# Fitting a minibinder to a Trm112 family protein

The binder covers a largely hydrophobic surface formed by a short N-terminal helix and neighbouring loops of its target, a Trm112 family protein from a Gammaproteobacteria bacterium. Every structure and binding outcome here is computed, and none is measured.

Target sequence: MDKKLLSILCCPVTHKGLSLARSSVLSSVNTAIEAGELLNRDGAVVTEKLKEALVTDDGKTLYPINDGIPVLLEGEACALDQLR

Starting minibinder, 93 residues: GSVIEEIVEEIKSNPEAKREFIKFLKEILGLGTVKSEDQEEIMVELMLEQFVSPKNPKKAISILEKAIEQTKNPKLKKLLRKAIEYLESKENN

Folding the sequences together gives this model.
Amino acid sequence: MDKKLLSILCCPVTHKGLSLARSSVLSSVNTAIEAGELLNRDGAVVTEKLKEALVTDDGKTLYPINDGIPVLLEGEACALDQLR
Amino acid sequence: GSVIEEIVEEIKSNPEAKREFIKFLKEILGLGTVKSEDQEEIMVELMLEQFVSPKNPKKAISILEKAIEQTKNPKLKKLLRKAIEYLESKENN
């Protein structure tokens, strides 16, 4: 994902900044995806593993990046408290 | 390239096309919230670059086809078709 784009985008709910998910977060997320246990906020099971994602400043919400294109839709977002 | 710059400048010079593209970014990708109003034009430029030089051209083409279906602005439709044609020509290189 383009770093200049990252620097200007905001969370659509809080209007605060976003950062790239660290590799530990992506690994935990992808483990849950493989197990069929990760739900997005629309209630759908996430089926595709993520190479990149964005995390809110509070560390609670993840938005996917699909092939360098960020998806900042609340329905596609995942609550990270699912990862225990 | 010059194709990317041409498409960007045509959208930037047409306020209705720019507004429609921002509406598309909001509806399909949720990308309407930027830190300041002057950064909306920077966002438009960067997103157009992502669509004309993507890591996955097939996904970029699919997204651009959705934008063409949703917009009623004929100038924006023409510009987005030009972007798709560019991407298709790059796949043969």
């Amino acid at each position: 994902m383009d770093k200049k784009l990252l620097s200007i985008l905001c969370c659509p709910v809080t209007h605060k900044g976003l950062s790239l998910a660290r590799s530990s977060v992506l690994s935990s997320v992808n483990t849950a995806i493989e197990a069929g246990e990760l739900l997005n906020r629309d209630g759908a099971v996430v089926t595709e593993k993520l190479k990149e994602a964005l995390v809110t400043d509070d560390g609670k919400t993840l938005y996917p990046i699909n092939d360098g294109i960020p998806v900042l839709l609340e329905g596609e977002a995942c609550a990270l408290d699912q990862l225990r | 390239g010059s194709v990317i710059e041409e498409i960007v400048e045509e959208i930037k010079s047409n306020p209705e096309a720019k507004r429609e593209f921002i509406k598309f970014l909001k509806e399909i990708l949720g990308l309407g919230t930027v830190k300041s109003e002057d950064q909306e034009e920077i966002m438009v430029e960067l997103m157009l670059e992502q669509f004309v030089s993507p890591k996955n051209p097939k996904k970029a083409i699919s997204i651009l086809e959705k934008a063409i279906e949703q917009t009623k602005n004929p100038k924006l439709k023409k510009l987005l078709r030009k972007a798709i044609e560019y991407l298709e020509s790059k796949e043969n290189n």

At the start, binder helix 2 and the loop after it form backbone hydrogen bonds with target I8, C10 and L72, while helix 3 rests against target K4, L5, I8 and I69. Each variant is compared with the parent, the best design so far. Residues belong to the binder unless marked as the target's.

## Helix 2, the central loop and their neighbours

Loop residue Q39 lies against target I8. Is the Q39L variant predicted to bind better or worse than the parent?

Result: Neither, it is about the same, and the parent stays. Leucine also meets target I8, so a more hydrophobic side chain seems to add little here.

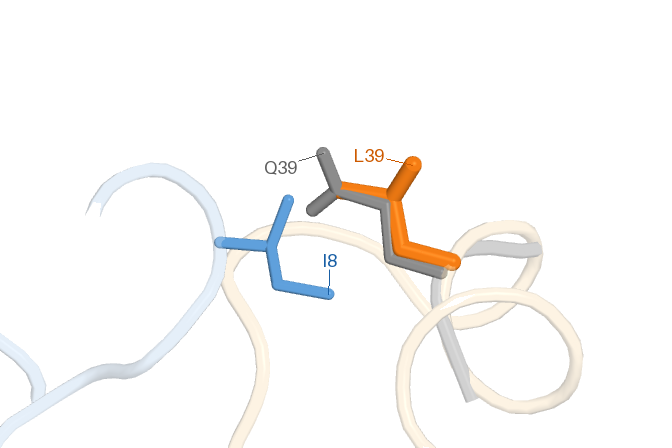
Q39L beside target I8, with the old side chain in gray, the new one in orange and target residues in blue. Only one of the repeated predictions is pictured each time, with dashes for its possible hydrogen bonds; the discussion ignores those that don't recur across predictions.

In the same loop, L31 contacts target L9, P70 and L72, while V34 grazes target I8 and C10. Is modelled binding weaker or stronger with L31I+V34L?

Result: Stronger, and this becomes the parent. I31 keeps target P70 and L72 but leaves L9, and L34 remains a light contact. Elsewhere, T33 gains target P12, K59 forms a salt bridge with target E48, and I42 loses target I8. The loop may settle better, though neither mutation can be credited alone.

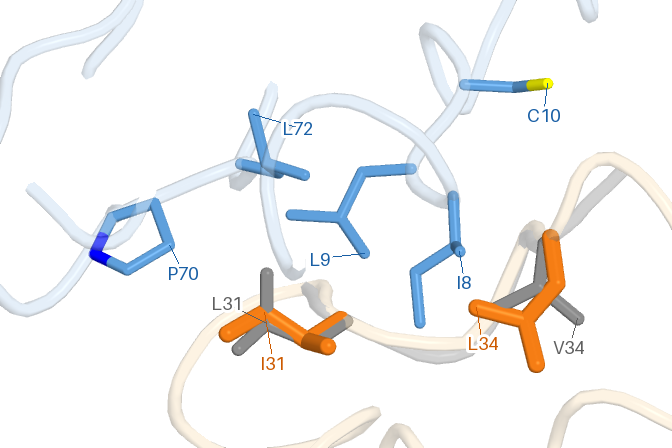
L31I+V34L with target I8, L9, C10, P70 and L72.

L29 in helix 2 rests on target I69 and shares a backbone hydrogen bond with target L72, while K59 in helix 4 forms salt bridges with target E48 and D67. Can L29V+K59G be regarded as beneficial?

Result: No, it is predicted to be highly detrimental. V29 only skims target I69 through L73, and G59 has no lasting contact. The shorter hydrophobic side chain, the missing salt bridges or both could be responsible.

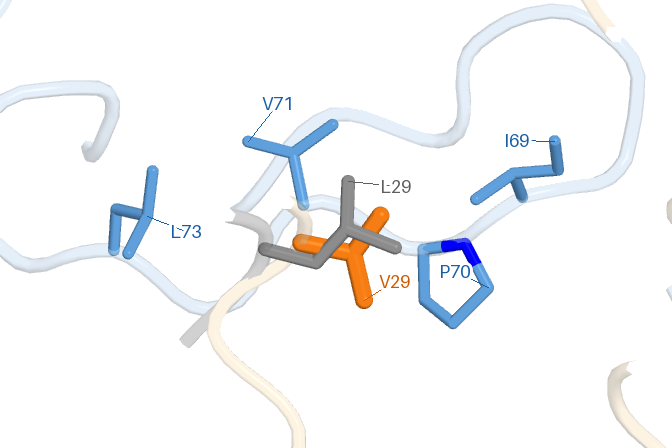
L29V with target I69, P70, V71 and L73.

Loop residue G30 lightly brushes target P12, L72 and L73. Would you expect G30M to help the binder engage?

Result: No, it should hinder engagement severely. The binder can no longer be placed reliably on the target. Glycine may permit a turn or close approach that methionine cannot.

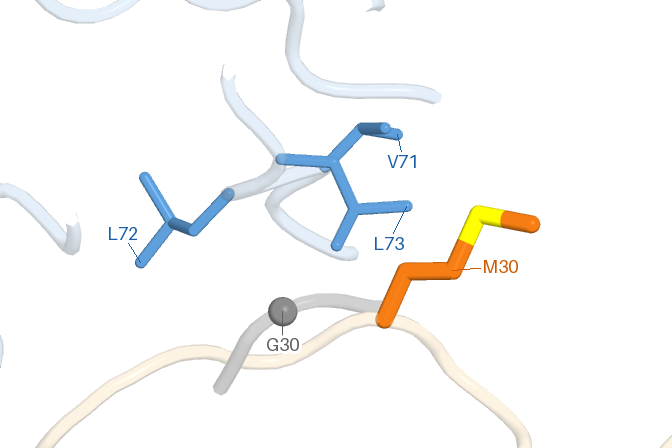
G30M with target V71, L72 and L73.

I28 in helix 2 just reaches target L73, and L46 in helix 3 sits against target K4 and L5. What does I28L+L46F do to affinity?

Result: Predicted affinity decreases sharply. No dependable bound arrangement emerges, so contacts cannot show which mutation is responsible.

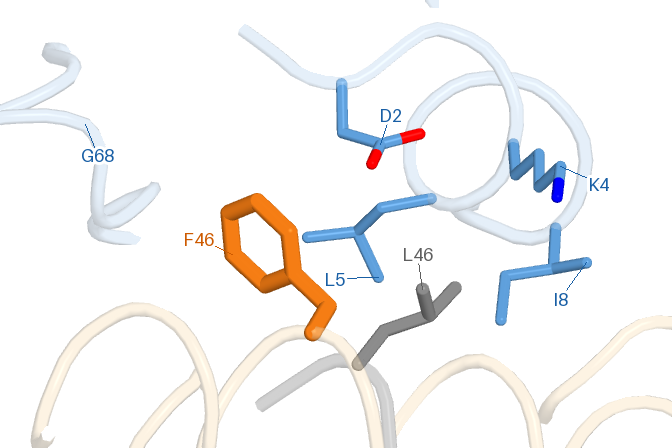
L46F with target D2, K4, L5, I8 and G68.

## Facing the target's D67 to L72 loop

I31 contacts target P70 and L72, and N56, in the loop after helix 3, touches target D67. Does I31V+N56D bind better or worse than the parent?

Result: Better; predicted binding improves, and both mutations carry forward. V31 keeps the same partners, D56 makes a hydrogen bond through its backbone to target D67, and L34 settles onto target I8, although K59 loses both salt bridges. Valine may let the central loop sit closer, but this variant cannot separate the two mutations.

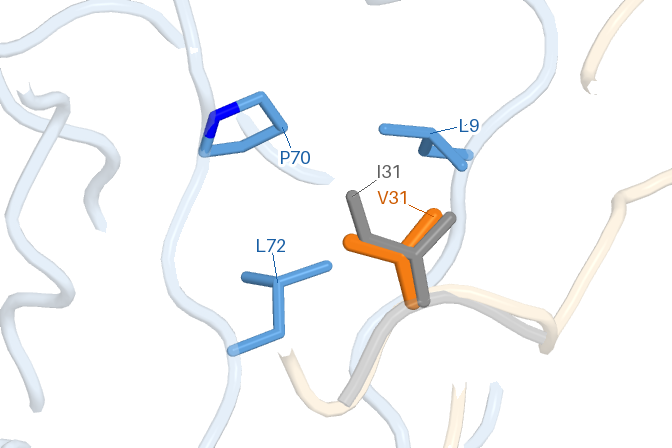
I31V with target L9, P70 and L72.

Q50 in helix 3 lies over target G68. Is the binder weaker or stronger with Q50N?

Result: Weaker in the prediction. N50 only grazes target D2, L5, G68 and I69, and D56 loses its hydrogen bond while sitting near the like charge of target D67. Asparagine, one carbon shorter, probably lacks the reach to support this region.

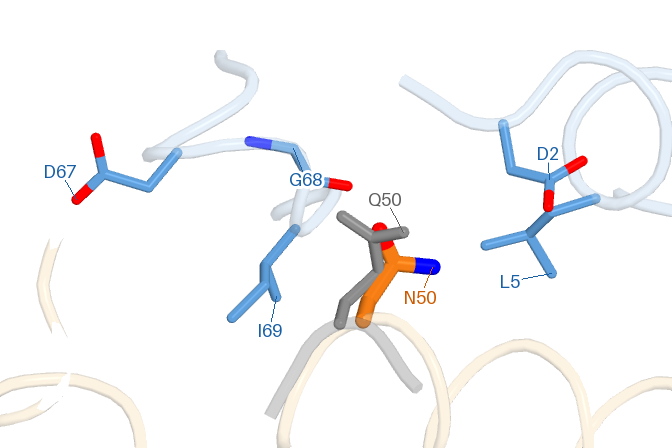
Q50N with target D2, L5, D67, G68 and I69.

V31 nestles against target P70 and L72. Is restoring isoleucine, V31I, beneficial for engagement?

Result: No, it is predicted to be detrimental. I31 touches the same residues, but T33 loses target C11 and L34 loses target I8, suggesting that the extra carbon displaces the loop. This single change shows that valine is favored over isoleucine here, while the contribution of N56D remains uncertain.

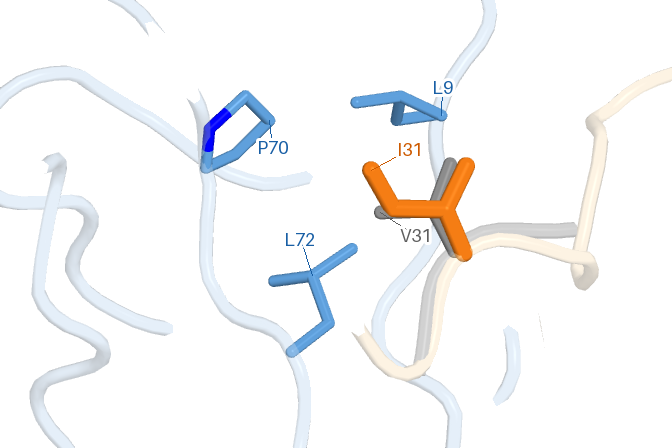
V31I with target L9, P70 and L72.

Along helix 3, L46 meets target K4 and L5, and Q50 meets target G68. Would you expect L46I+Q50A to help?

Result: No, it should hinder engagement greatly. The model finds no trustworthy placement for the binder. Isoleucine branches closer to the backbone and alanine has little reach, so either could disturb this face of the helix.

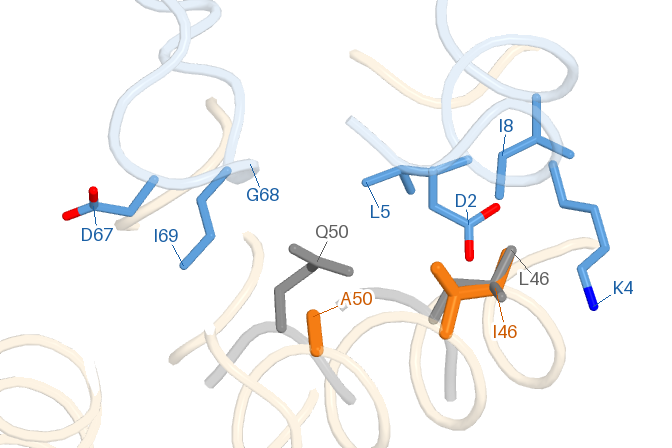
L46I+Q50A with target K4, L5, G68, I69 and nearby residues.

V31 still provides hydrophobic contact with target P70 and L72. How does V31K affect affinity?

Result: Computed affinity falls steeply. K31 leaves both partners and only brushes target P12. Its neighbours shift too, with L29 moving from target I69 to P70, and T33 from target C10 and C11 to L72. A long, charged side chain seems to fit this hydrophobic spot poorly.

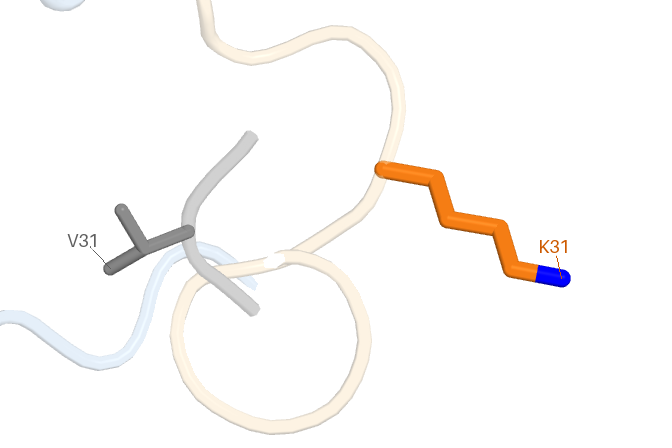
V31K, with the old binder laid onto the new pose and no target residue close enough to draw.

## Along the target's N-terminal helix

Q39 touches target I8, and L46 covers target K4 and L5. Does Q39S+L46F bind better or worse than the parent?

Result: Much worse; predicted binding drops. S39 retains target I8, whereas F46 lies against target D2 and K4 and gives up L5. The ring may not fit where leucine does, although an effect of Q39S cannot be excluded.

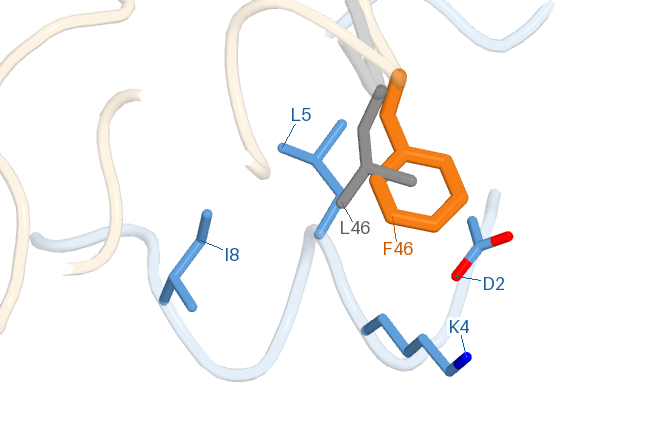
L46F with target D2, K4, L5 and I8.

E27 in helix 2 has only a glancing contact with target L73, while L46 rests on target K4 and L5. Is binding weaker or stronger with E27M+L46F?

Result: Far weaker, as modelled, with no reliable complex to inspect. Every pairing containing L46F fares badly, which casts suspicion on phenylalanine without testing it alone.

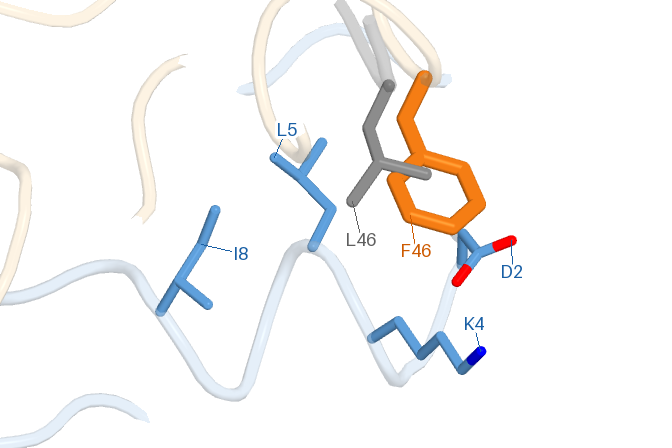
The L46F mutation of this pair, with target D2, K4, L5 and I8.

Loop residue K35 lies along target S7, I8 and C10, hydrogen bonding to the backbone of the first two. Can K35F be considered beneficial?

Result: No, it is predicted to be strongly detrimental, and the bound position becomes uncertain. Lysine offers a flexible hydrocarbon stem and a tip that donates hydrogen bonds, a combination that a rigid ring probably cannot replace.

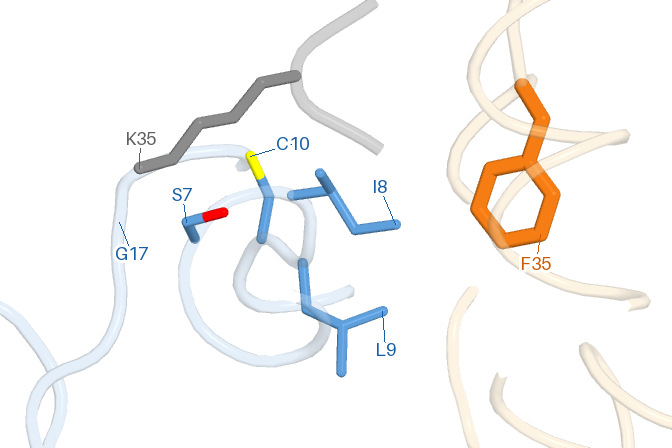
K35F laid onto the earlier design's pose, with target S7, I8, L9, C10 and G17.

L46 contacts target K4 and L5, and K59 now merely skims target N66. Should L46E+K59T help the binder engage?

Result: No, it is expected to hinder engagement badly. E46 keeps both partners but brings a negative charge near target D2. T59 meets target D67, and V31 loses target P70. Repulsion and a charge beside hydrophobic target L5 are plausible causes, though K59T may contribute.

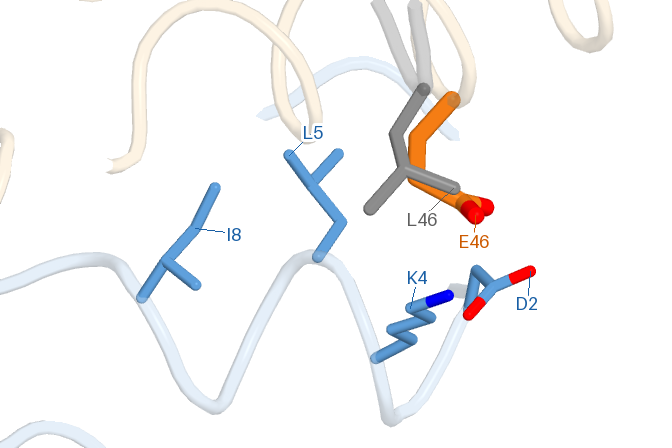
L46E with target D2, K4, L5 and I8.

## The end of helix 3 and the loop beyond

Loop residue P54 scarcely reaches target D67. What is the effect of P54M on affinity?

Result: Predicted affinity increases, and this variant becomes the parent. M54 lies against target D67 and I69, and both M47 and Q50 gain contact with target I69. Meanwhile, E49 is no longer close to target D2, M47 loses target P70 and T33 loses target C11. The flexible methionine probably helps enclose the hydrophobic side chain of target I69.

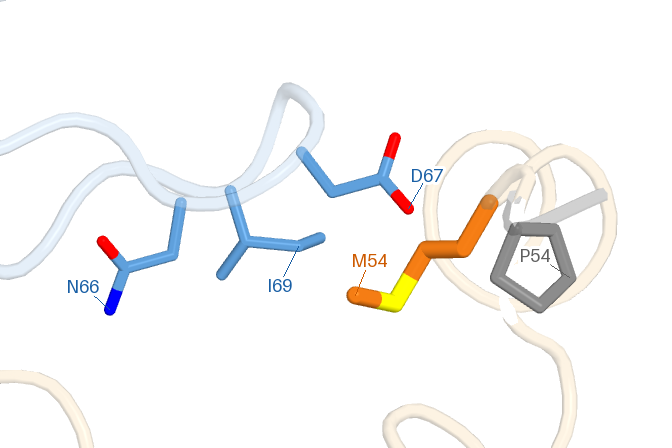
P54M with target N66, D67 and I69.

E49 in helix 3 has no persistent contact with the target. Does E49K bind better or worse than the parent?

Result: Better; modelled binding improves, and the mutation is kept. K49 has no persistent contact either, so contacts do not explain the gain. Longer-range electrostatics may contribute, since E49 lies near target D2 in an earlier parent.

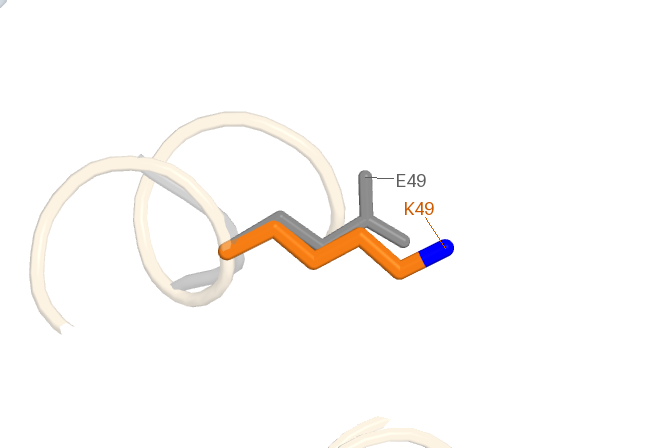
E49K, with no target residue close enough to draw.

## The whole interface

The best design carries L31V+V34L+E49K+P54M+N56D relative to the start. It is predicted to bind far better than the starting design, and its interface is modelled with confidence.

Final sequence: GSVIEEIVEEIKSNPEAKREFIKFLKEILGVGTLKSEDQEEIMVELMLKQFVSMKDPKKAISILEKAIEQTKNPKLKKLLRKAIEYLESKENN

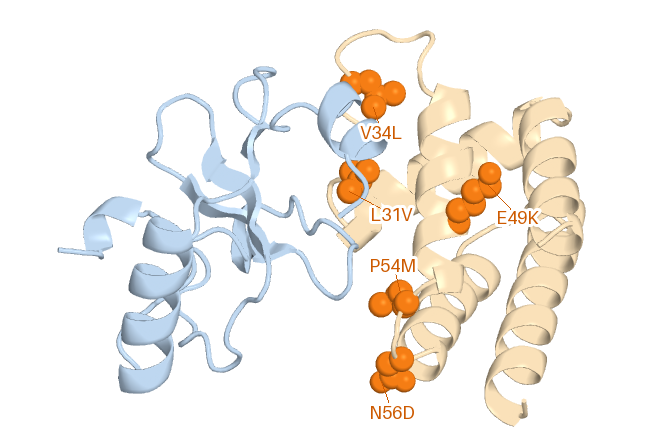
The final complex, with the target in pale blue, the binder in pale orange and side chains that differ from the start as orange spheres.

The predictions favor a binder that pairs its backbone with the target's through L29, T33 and K35, reaching target L72, C10 and I8 respectively. Within that stretch they prefer glycine at 30, a small hydrophobic valine at 31 against target P70 and L72, and flexible lysine at 35. L34 adds contact with target I8, while position 39 accepts glutamine or leucine.

Around target I69, the favored design gathers hydrophobic L29, M47, F51 and M54, together with the long side chain of Q50. It keeps leucine at 46 against target K4 and L5, and has lysine rather than glutamate at 49.

The predictions argue against methionine at 30, extra bulk or a lysine at 31, an aromatic ring at 35 and a shorter side chain at 50. Shortening L29 or replacing L46 also looks risky, though that evidence comes only from paired mutations.